A phenylalanine on a helix, with lysines, asparagines and a glutamate nearby, marks the site considered here on a DUF1722 domain-containing protein from Campylobacter sputorum. The binder is an antibody Fv, numbered sequentially along each chain. Nothing here has been tested at the bench: the structures and all changes in binding are computed.

The target sequence is: MNVLKPLLNSSKHIWGYFKKQAKSNEKNKFFFLLSEYKLSKIHNIEIFCFLEQLLIMYPNEYLQNTSIFDYYKKINKRDFGTKS

The starting design is: VH: EVQLVESGGGLVKPGGSLRLSCAASGYSYEYVFTHWVRQAPGKGLEWIGYISHYNSRAHYNEKFKTRFTISVDKAKNSAYLQMNSLRAEDTAVYYCTRTEGEISAFAYWGQGTLVTVSS VL: DIQMTQSPSSLSASVGDRVTITCRASEDILDFLAWYQQKPGKVPKLLIYDASNLLTGVPSRFSGTGSGTDYTLTISSLQPEDVATYFCQQDEELPLTFGQGTKLEIK

Computed backbone of the complex, before any changes:
């Protein structure tokens, strides 16, 4: 069972709320993290951490009331450890 | 606009070494991958590997992993392909390539540099 | 490694013809497929990414379709400048792999 495409699509959906406000470097970082996740299988927490940082910089009421960031933080707490 | 220029190709004897360069002009992004792809004369395209400019980590096609090394110089906005223990079958045009933003495929190609491995 | 197999290896067609080139992956590549055009003596040029997304500046006569393991490049009305070799490429998993190419000529 391959879950890669649904995870990428969820990240792109959230990104859509920021793409008009985001600066060029932020756009480049988002798509870099997507590509690195696809190719080198980094944890998806890096993508969602970046999207959460964008939410702080570019507040959005819908996203602030969603549980998606809390859900990913909860899942990734079990996997926290030294990674580098 | 990003332009890629390969250099360092030439004639080399079997067993020799050669270092190719990929210089990029235009805006320098820290969130960049550079890939190396080769094409033997009259043949198809073969992926060699890539390097992340962000963390300098390289990933290789296993076929080349023991003989080829990819590196990056962020200050020069350049990537390198070090080729050792060259063989006749390594004769090819070598390209560097990059993706851009949401375009996940090779949107930018250099002009290529020819490597000829012959006695 | 994911093998990419193109059909046909070569073809000739007349100006105005509809041309199709197929690409088959040895396993599901999740629409992570690109099409490249390489004119004689030139470097490859990206036409389509993610199976169906036409790159800005590429003529609208080019289109990509397919899913899973089977993908198709279509030229709706062949033009003289479309003489080239066409390559598919998957970017779902490492190593990245290309099809062997399809050489397109004008009759």
């Amino acid at each position: 069972m391959n879950v890669l495409k649904p995870l990428l699509n969820s990240s792109k959906h959230i990104w859509g709320y920021f793409k008009k406000q985001a600066k060029s470097n932020e756009k480049n970082k988002f798509f870099f993290l997507l590509s690195e996740y696809k190719l080198s299988k980094i944890h998806n927490i890096e993508i969602f951490c970046f999207l959460e940082q964008l939410l702080i910089m570019y507040p959005n009421e819908y996203l602030q009331n969603t549980s998606i960031f809390d859900y990913y933080k909860k899942i990734n707490k079990r996997d926290f450890g030294t990674k580098s | 606009e990003v332009q890629l220029v390969e250099s360092g190709g030439g004639l080399v004897k079997p067993g020799g070494s050669l270092r190719l360069s990929c210089a990029a002009s235009g805006y320098s992004y820290e969130y960049v991958f550079t890939h190396w792809v080769r094409q033997a004369p009259g043949k198809g395209l073969e992926w060699i590997g890539y390097i992340s400019h962000y963390n300098s980590r390289a990933h290789y096609n296993e076929k080349f992993k023991t003989r080829f090394t990819i590196s990056v110089d962020k200050a020069k906005n350049s990537a390198y392909l070090q080729m050792n223990s060259l063989r006749a079958e390594d004769t090819a045009v070598y390209y560097c390539t990059r993706t851009e933003g949401e375009i996940s495929a090779f949107a930018y190609w250099g002009q290529g540099t020819l490597v000829t491995v012959s006695s | 490694d994911i093998q990419m197999t193109q059909s046909p290896s070569s073809l000739s067609a007349s100006v105005g013809d509809r041309v199709t080139i197929t690409c088959r992956a040895s396993e599901d590549i999740l629409d992570f497929l690109a099409w490249y055009q390489q004119k004689p003596g030139k470097v490859p040029k990206l036409l389509i990414y993610d199976a169906s997304n036409l790159l800005t500046g590429v003529p609208s006569r080019f289109s990509g379709t397919g899913s899973g393991t089977d993908y198709t490049l279509t030229i709706s009305s062949l033009q003289p400048e479309d003489v080239a070799t066409y390559f598919c490429q998957q970017d779902e998993e490492l190593p990245l792999t290309f099809g062997q190419g399809t050489k397109l000529e004008i009759k």

In the starting model, heavy-chain Tyr31, Phe33, Ser52 and Tyr54 gather around that phenylalanine, target Phe32. The light chain covers target Leu4, Lys5, Leu8 and Lys38, with light-chain Asp31 forming a salt bridge to Lys5 and light-chain Asp91 forming one to Lys38.

The first mutant changes light-chain Phe32 to Val in CDR-L1 and is predicted to diminish binding. The phenyl ring lies against target Leu8 and Lys38, whereas the mutant cannot be placed reliably on the target. Valine is also hydrophobic, but probably too short to span these side chains.

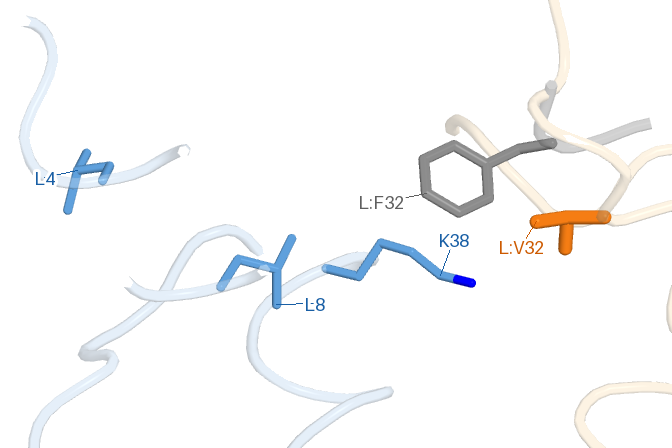
Light-chain Phe32 to Val near target Leu4, Leu8 and Lys38, with the old side chain gray, the new one orange and target residues blue. The close-ups each come from a single predicted structure, whose polar contacts are dashed; some don't hold up in repeat predictions, and the text doesn't count them.

Changing heavy-chain Val32 to Ala in CDR-H1 makes the antibody less likely to bind, by the model. The valine only grazes target Phe32, and the mutant has no dependable pose, so contacts explain little. The valine may help support its loop.

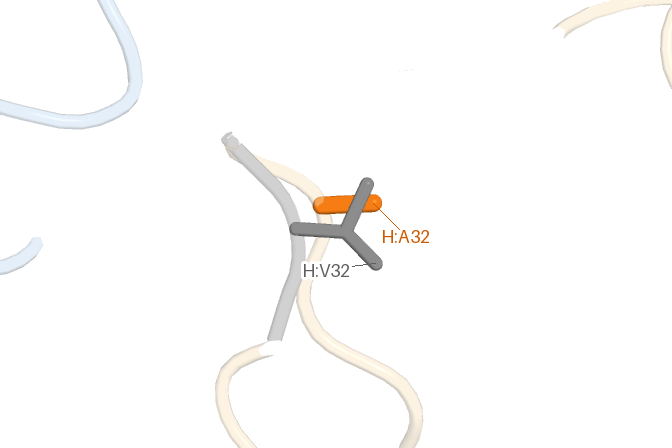
Heavy-chain Val32 to Ala, with no target residue close enough to be drawn.

Next door, heavy-chain Tyr31 to Pro is predicted to diminish binding. Tyrosine rests against target Asn28, Lys29 and Phe32; with proline, the arrangement of the complex is uncertain. Proline removes a broad aromatic surface and restricts the backbone, and either could matter.

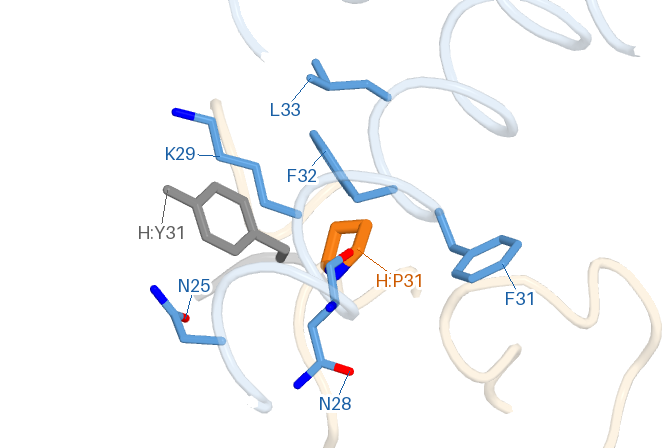
Heavy-chain Tyr31 to Pro, overlaid on the earlier pose beside target Asn25, Asn28, Lys29, Phe31, Phe32 and Leu33.

In CDR-L2, light-chain Asp50 to Arg gives a mutant that the model finds less likely to bind. The aspartate just brushes target Lys12, and no convincing complex emerges with arginine. Bringing a positive charge near that lysine plausibly introduces repulsion.

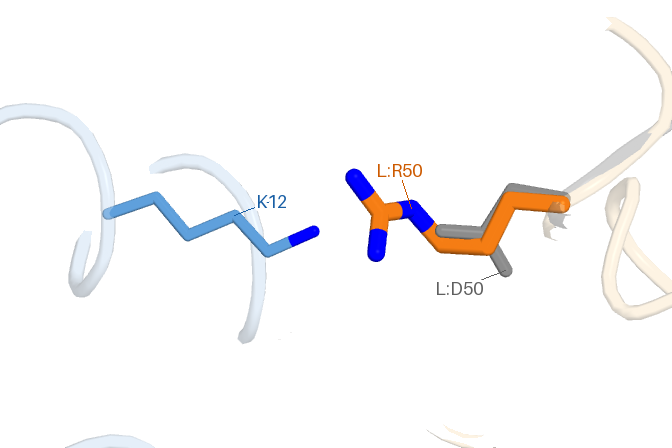
Light-chain Asp50 to Arg, overlaid on the earlier pose near target Lys12.

Heavy-chain Tyr31 to Asp is predicted to diminish binding. An aspartate could in principle pair with target Lys29, but the model finds no settled pose. Any attraction apparently fails to replace the ring's packing against target Asn28, Lys29 and Phe32.

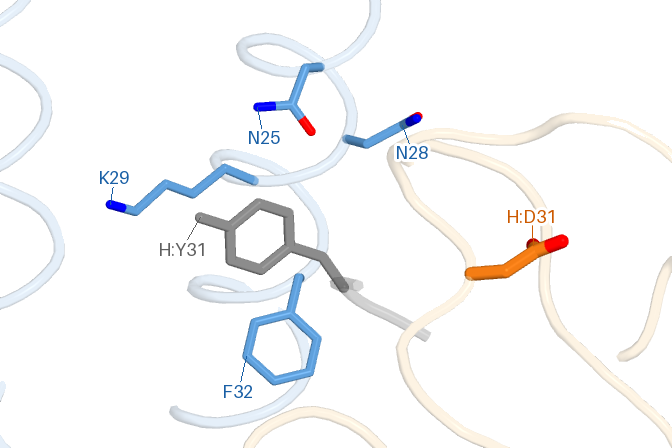
Heavy-chain Tyr31 to Asp, overlaid on the earlier pose beside target Asn25, Asn28, Lys29 and Phe32.

Light-chain Glu92 to Leu, in CDR-L3, is predicted to boost binding. The glutamate makes only glancing contact with target Asn2, Leu4, Lys38 and Lys41, whereas leucine packs against Lys38. A lysine carries a hydrocarbon stem beneath its charged tip, which probably suits a nonpolar neighbor.

The contacts around target Lys5 also reorganize. Its salt bridge passes from light-chain Asp31 to Glu27, and its backbone hydrogen bond from light-chain Leu30 to Asp28, while Leu30 gains contact with target Leu8. This mutant becomes the best design so far, and Leu92 is carried forward.

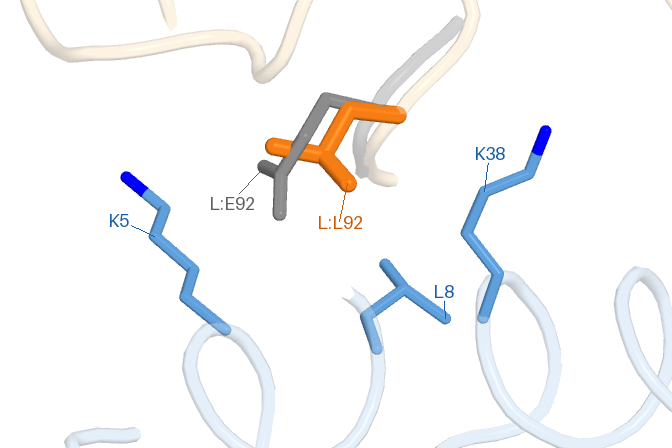
Light-chain Glu92 to Leu near target Lys5, Leu8 and Lys38, with the old binder overlaid on the new pose.

On this background, light-chain Leu30 to Tyr in CDR-L1 is less likely to bind, by the model. The leucine nestles against target Lys5, Leu8 and Asn9 and makes a backbone hydrogen bond with Lys12. The mutant's placement is unresolved, perhaps because the larger, rigid ring does not fit that space.

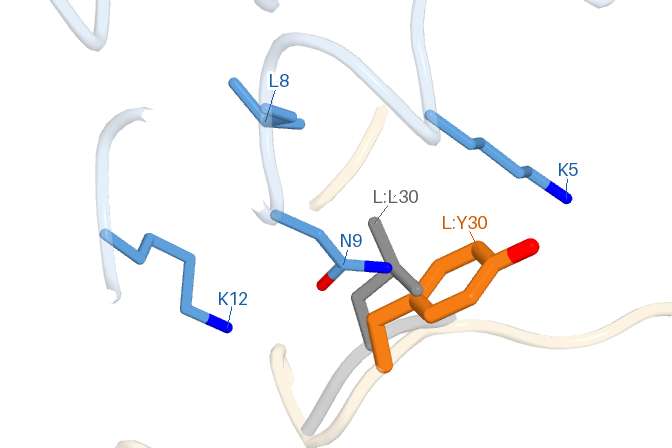
Light-chain Leu30 to Tyr, overlaid on the earlier pose beside target Lys5, Leu8, Asn9 and Lys12.

Predicted binding diminishes when light-chain Leu92 is changed to Gln. The packing against target Lys38 gives way to an uncertain pose. Since leucine outperforms both glutamate and its neutral counterpart glutamine, the advantage seems to come from hydrophobic character more than from removing a charge.

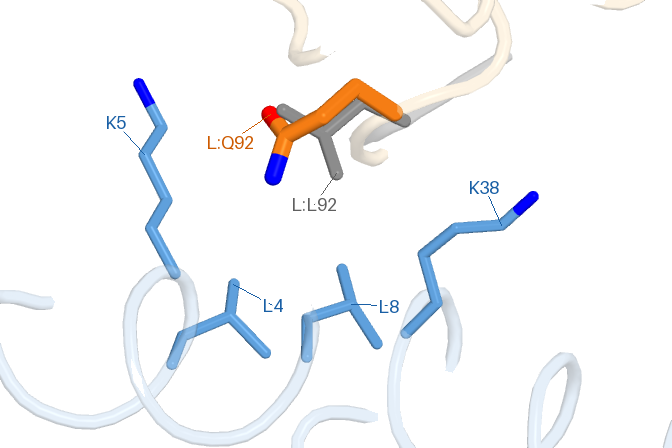
Light-chain Leu92 to Gln, overlaid on the earlier pose beside target Leu4, Lys5, Leu8 and Lys38.

Heavy-chain Tyr31 to Arg is predicted to diminish binding sharply. The tyrosine's contacts with target Asn28, Lys29 and Phe32 again have no reliable replacement. Proline, aspartate and arginine all lack the aromatic ring, which suggests a shared cause, and arginine may additionally repel Lys29.

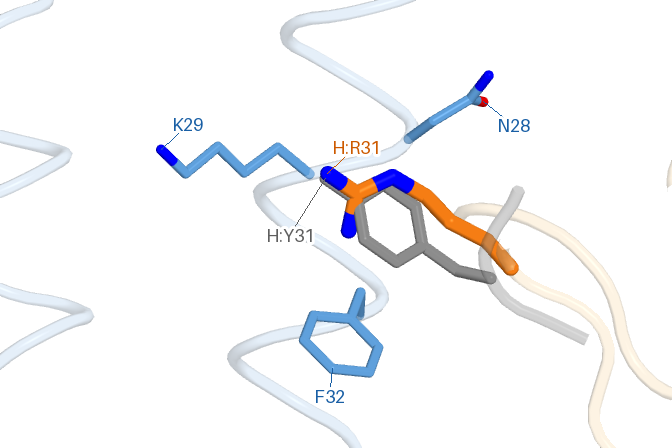
Heavy-chain Tyr31 to Arg, overlaid on the earlier pose beside target Asn28, Lys29 and Phe32.

With heavy-chain Phe33 changed to Ser in CDR-H1, the antibody is far more likely to bind, by the model. The phenylalanine packs against target Phe32 and Ser35, while serine only skims Phe32 and Glu36, so direct contact does not explain the gain.

The antibody instead shifts on the target. Heavy-chain Tyr50 trades a hydrogen bond with target Ser40 for one with Glu36, heavy-chain Ser52 comes against target Phe32, and heavy-chain His59 meets target Lys41. Light-chain Glu27 and Asp28 lose their bonds to target Lys5. Removing the bulky ring may let CDR-H2 seat more favorably. Ser33 joins Leu92 in the best design so far.

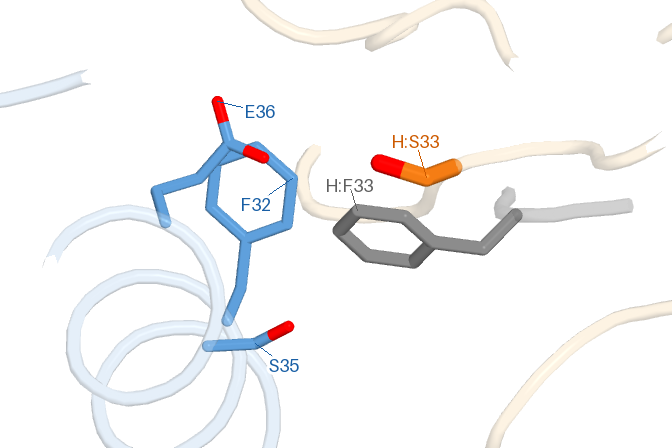
Heavy-chain Phe33 to Ser beside target Phe32, Ser35 and Glu36.

Heavy-chain Arg57 to Lys, in CDR-H2, leaves predicted binding essentially unchanged. Neither side chain makes a lasting contact with the target, and both are positively charged. Arginine is retained.

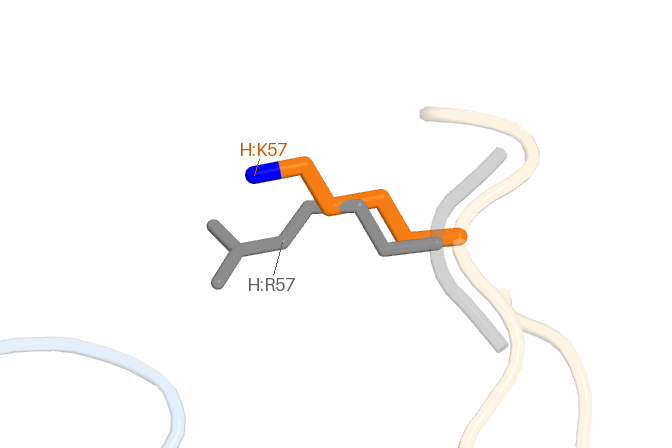
Heavy-chain Arg57 to Lys, with no target residue near enough to appear.

A mutant with light-chain Asp91 changed to His, in CDR-L3, is about as likely to bind as the best design so far, by the model. The backbone hydrogen bond with target Lys38 persists, and another hydrogen bond replaces the salt bridge. Heavy-chain Tyr31 also gains a backbone hydrogen bond with target Asn28. A polar partner for Lys38 thus seems sufficient here, even without a negative charge. The aspartate stays.

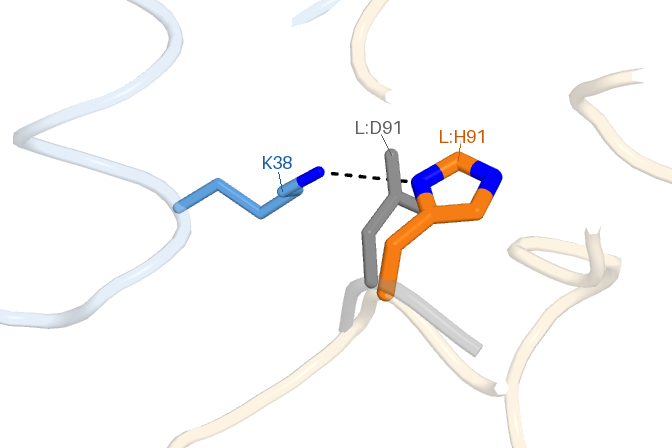
Light-chain Asp91 to His beside target Lys38.

Heavy-chain Tyr54 to Asn, in CDR-H2, is predicted to boost binding. Both residues pack against target Phe32, so the differences appear elsewhere. Heavy-chain Ser52 gains a hydrogen bond to target Glu36, heavy-chain His59 gains one to target Ser40, and heavy-chain Tyr29 reaches target Asn25. Packing is lost between heavy-chain Tyr50 and target Leu39, and between His59 and target Lys41. The smaller side chain may allow its neighbors better hydrogen-bonding geometry. Asn54 is added to the best design so far.

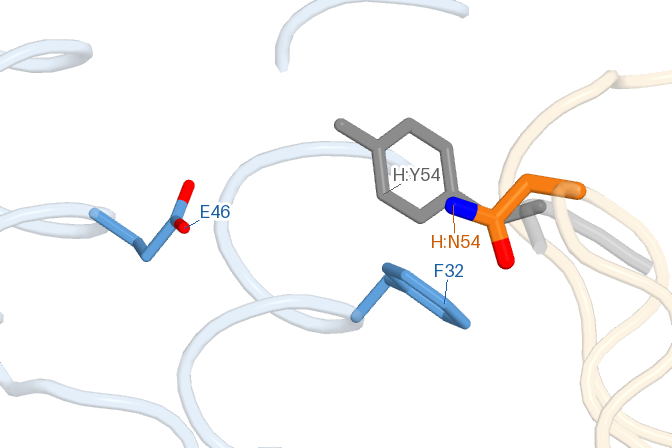
Heavy-chain Tyr54 to Asn with target Phe32 and Glu46.

In CDR-H3, heavy-chain Glu102 to His makes binding much less likely, by the model. Glutamate lies against target Phe31; histidine keeps that contact, adds target Lys27 and forms a backbone hydrogen bond with target Asn28. However, the pose shifts. Heavy-chain Tyr29 loses target Asn25 and Asn28, and heavy-chain Tyr50 gives up its hydrogen bond to target Glu36 while regaining Leu39. Light-chain Glu27 and Asp28 recover their bonds to target Lys5. The new contacts apparently do not compensate for those displaced.

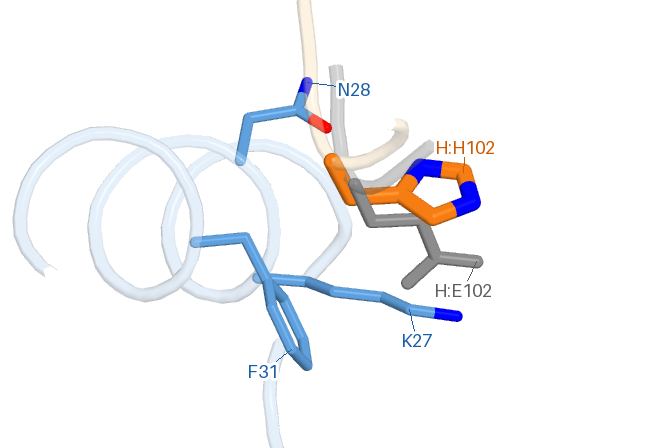
Heavy-chain Glu102 to His near target Lys27, Asn28 and Phe31, with the old binder overlaid on the new pose.

The adjacent mutation, heavy-chain Gly101 to Tyr, is predicted to diminish binding greatly. Glycine scarcely reaches target Phe31, whereas tyrosine presses against target Lys27 and Asn28. Heavy-chain Tyr31 gains contact with Asn28, and heavy-chain Tyr29 loses target Asn25. These changes hardly account for so large an effect; the loop may need glycine's small size or backbone freedom.

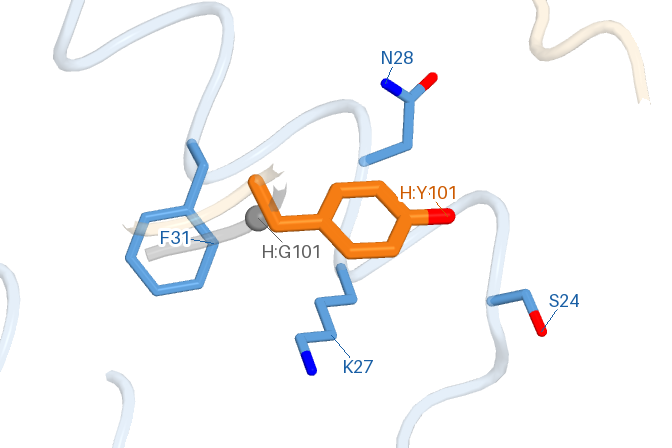
Heavy-chain Gly101 to Tyr beside target Ser24, Lys27, Asn28 and Phe31.

Tried on the present background, heavy-chain Tyr31 to Asp leaves the antibody far less likely to bind, by the model. The tyrosine now hydrogen-bonds to target Lys29 as well as packing against Lys29 and Phe32, and the aspartate mutant again has no trustworthy pose. The apparent need for the ring survives the changes around it.

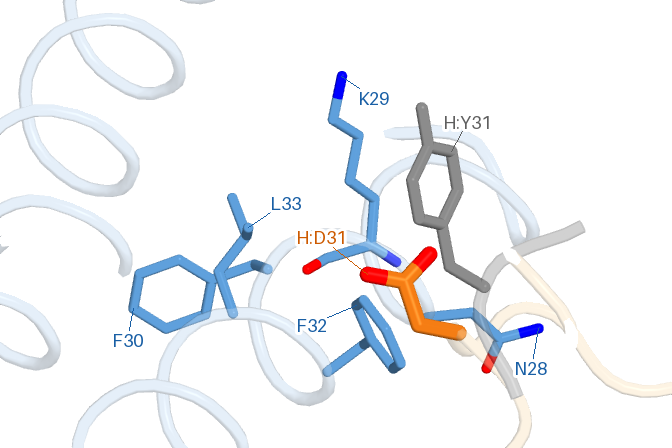
Heavy-chain Tyr31 to Asp, overlaid on the earlier pose beside target Asn28, Lys29, Phe30, Phe32 and Leu33.

The best design overall combines light-chain Glu92 to Leu with heavy-chain Phe33 to Ser and Tyr54 to Asn. It is far more likely to bind than the starting design, by the model, although confidence in its interface is only moderate.

Its sequence is: VH: EVQLVESGGGLVKPGGSLRLSCAASGYSYEYVSTHWVRQAPGKGLEWIGYISHNNSRAHYNEKFKTRFTISVDKAKNSAYLQMNSLRAEDTAVYYCTRTEGEISAFAYWGQGTLVTVSS VL: DIQMTQSPSSLSASVGDRVTITCRASEDILDFLAWYQQKPGKVPKLLIYDASNLLTGVPSRFSGTGSGTDYTLTISSLQPEDVATYFCQQDLELPLTFGQGTKLEIK

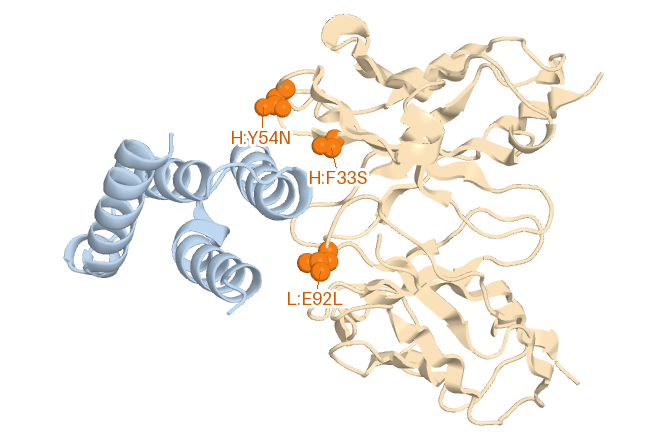
The final complex, with the target pale blue, the binder pale orange and the side chains that differ from the start shown as orange spheres.

Around target Lys29 and Phe32, the predictions favor an aromatic residue, heavy-chain Tyr31, together with smaller polar residues at heavy-chain positions 33 and 54. The favored pose lets heavy-chain Tyr50 and Ser52 hydrogen-bond to target Glu36 and heavy-chain His59 to target Ser40, while heavy-chain Tyr29 covers target Ser24, Asn25 and Asn28. Near target Phe31, heavy-chain Gly101 and Glu102 are preferred to the ring-bearing replacements tried.

Around target Lys5, Leu8 and Lys38, the predictions favor light-chain Leu30 and Phe32, a polar partner for Lys38 at light-chain position 91, and leucine at light-chain position 92, although that leucine is not among the main contacts of the final model. They disfavor shrinking light-chain Phe32 or heavy-chain Val32, enlarging light-chain Leu30, and placing arginine near target Lys12 or Lys29. Above all, they favor side chains that fit the whole interface, since a residue can gain contacts of its own while predicted binding falls.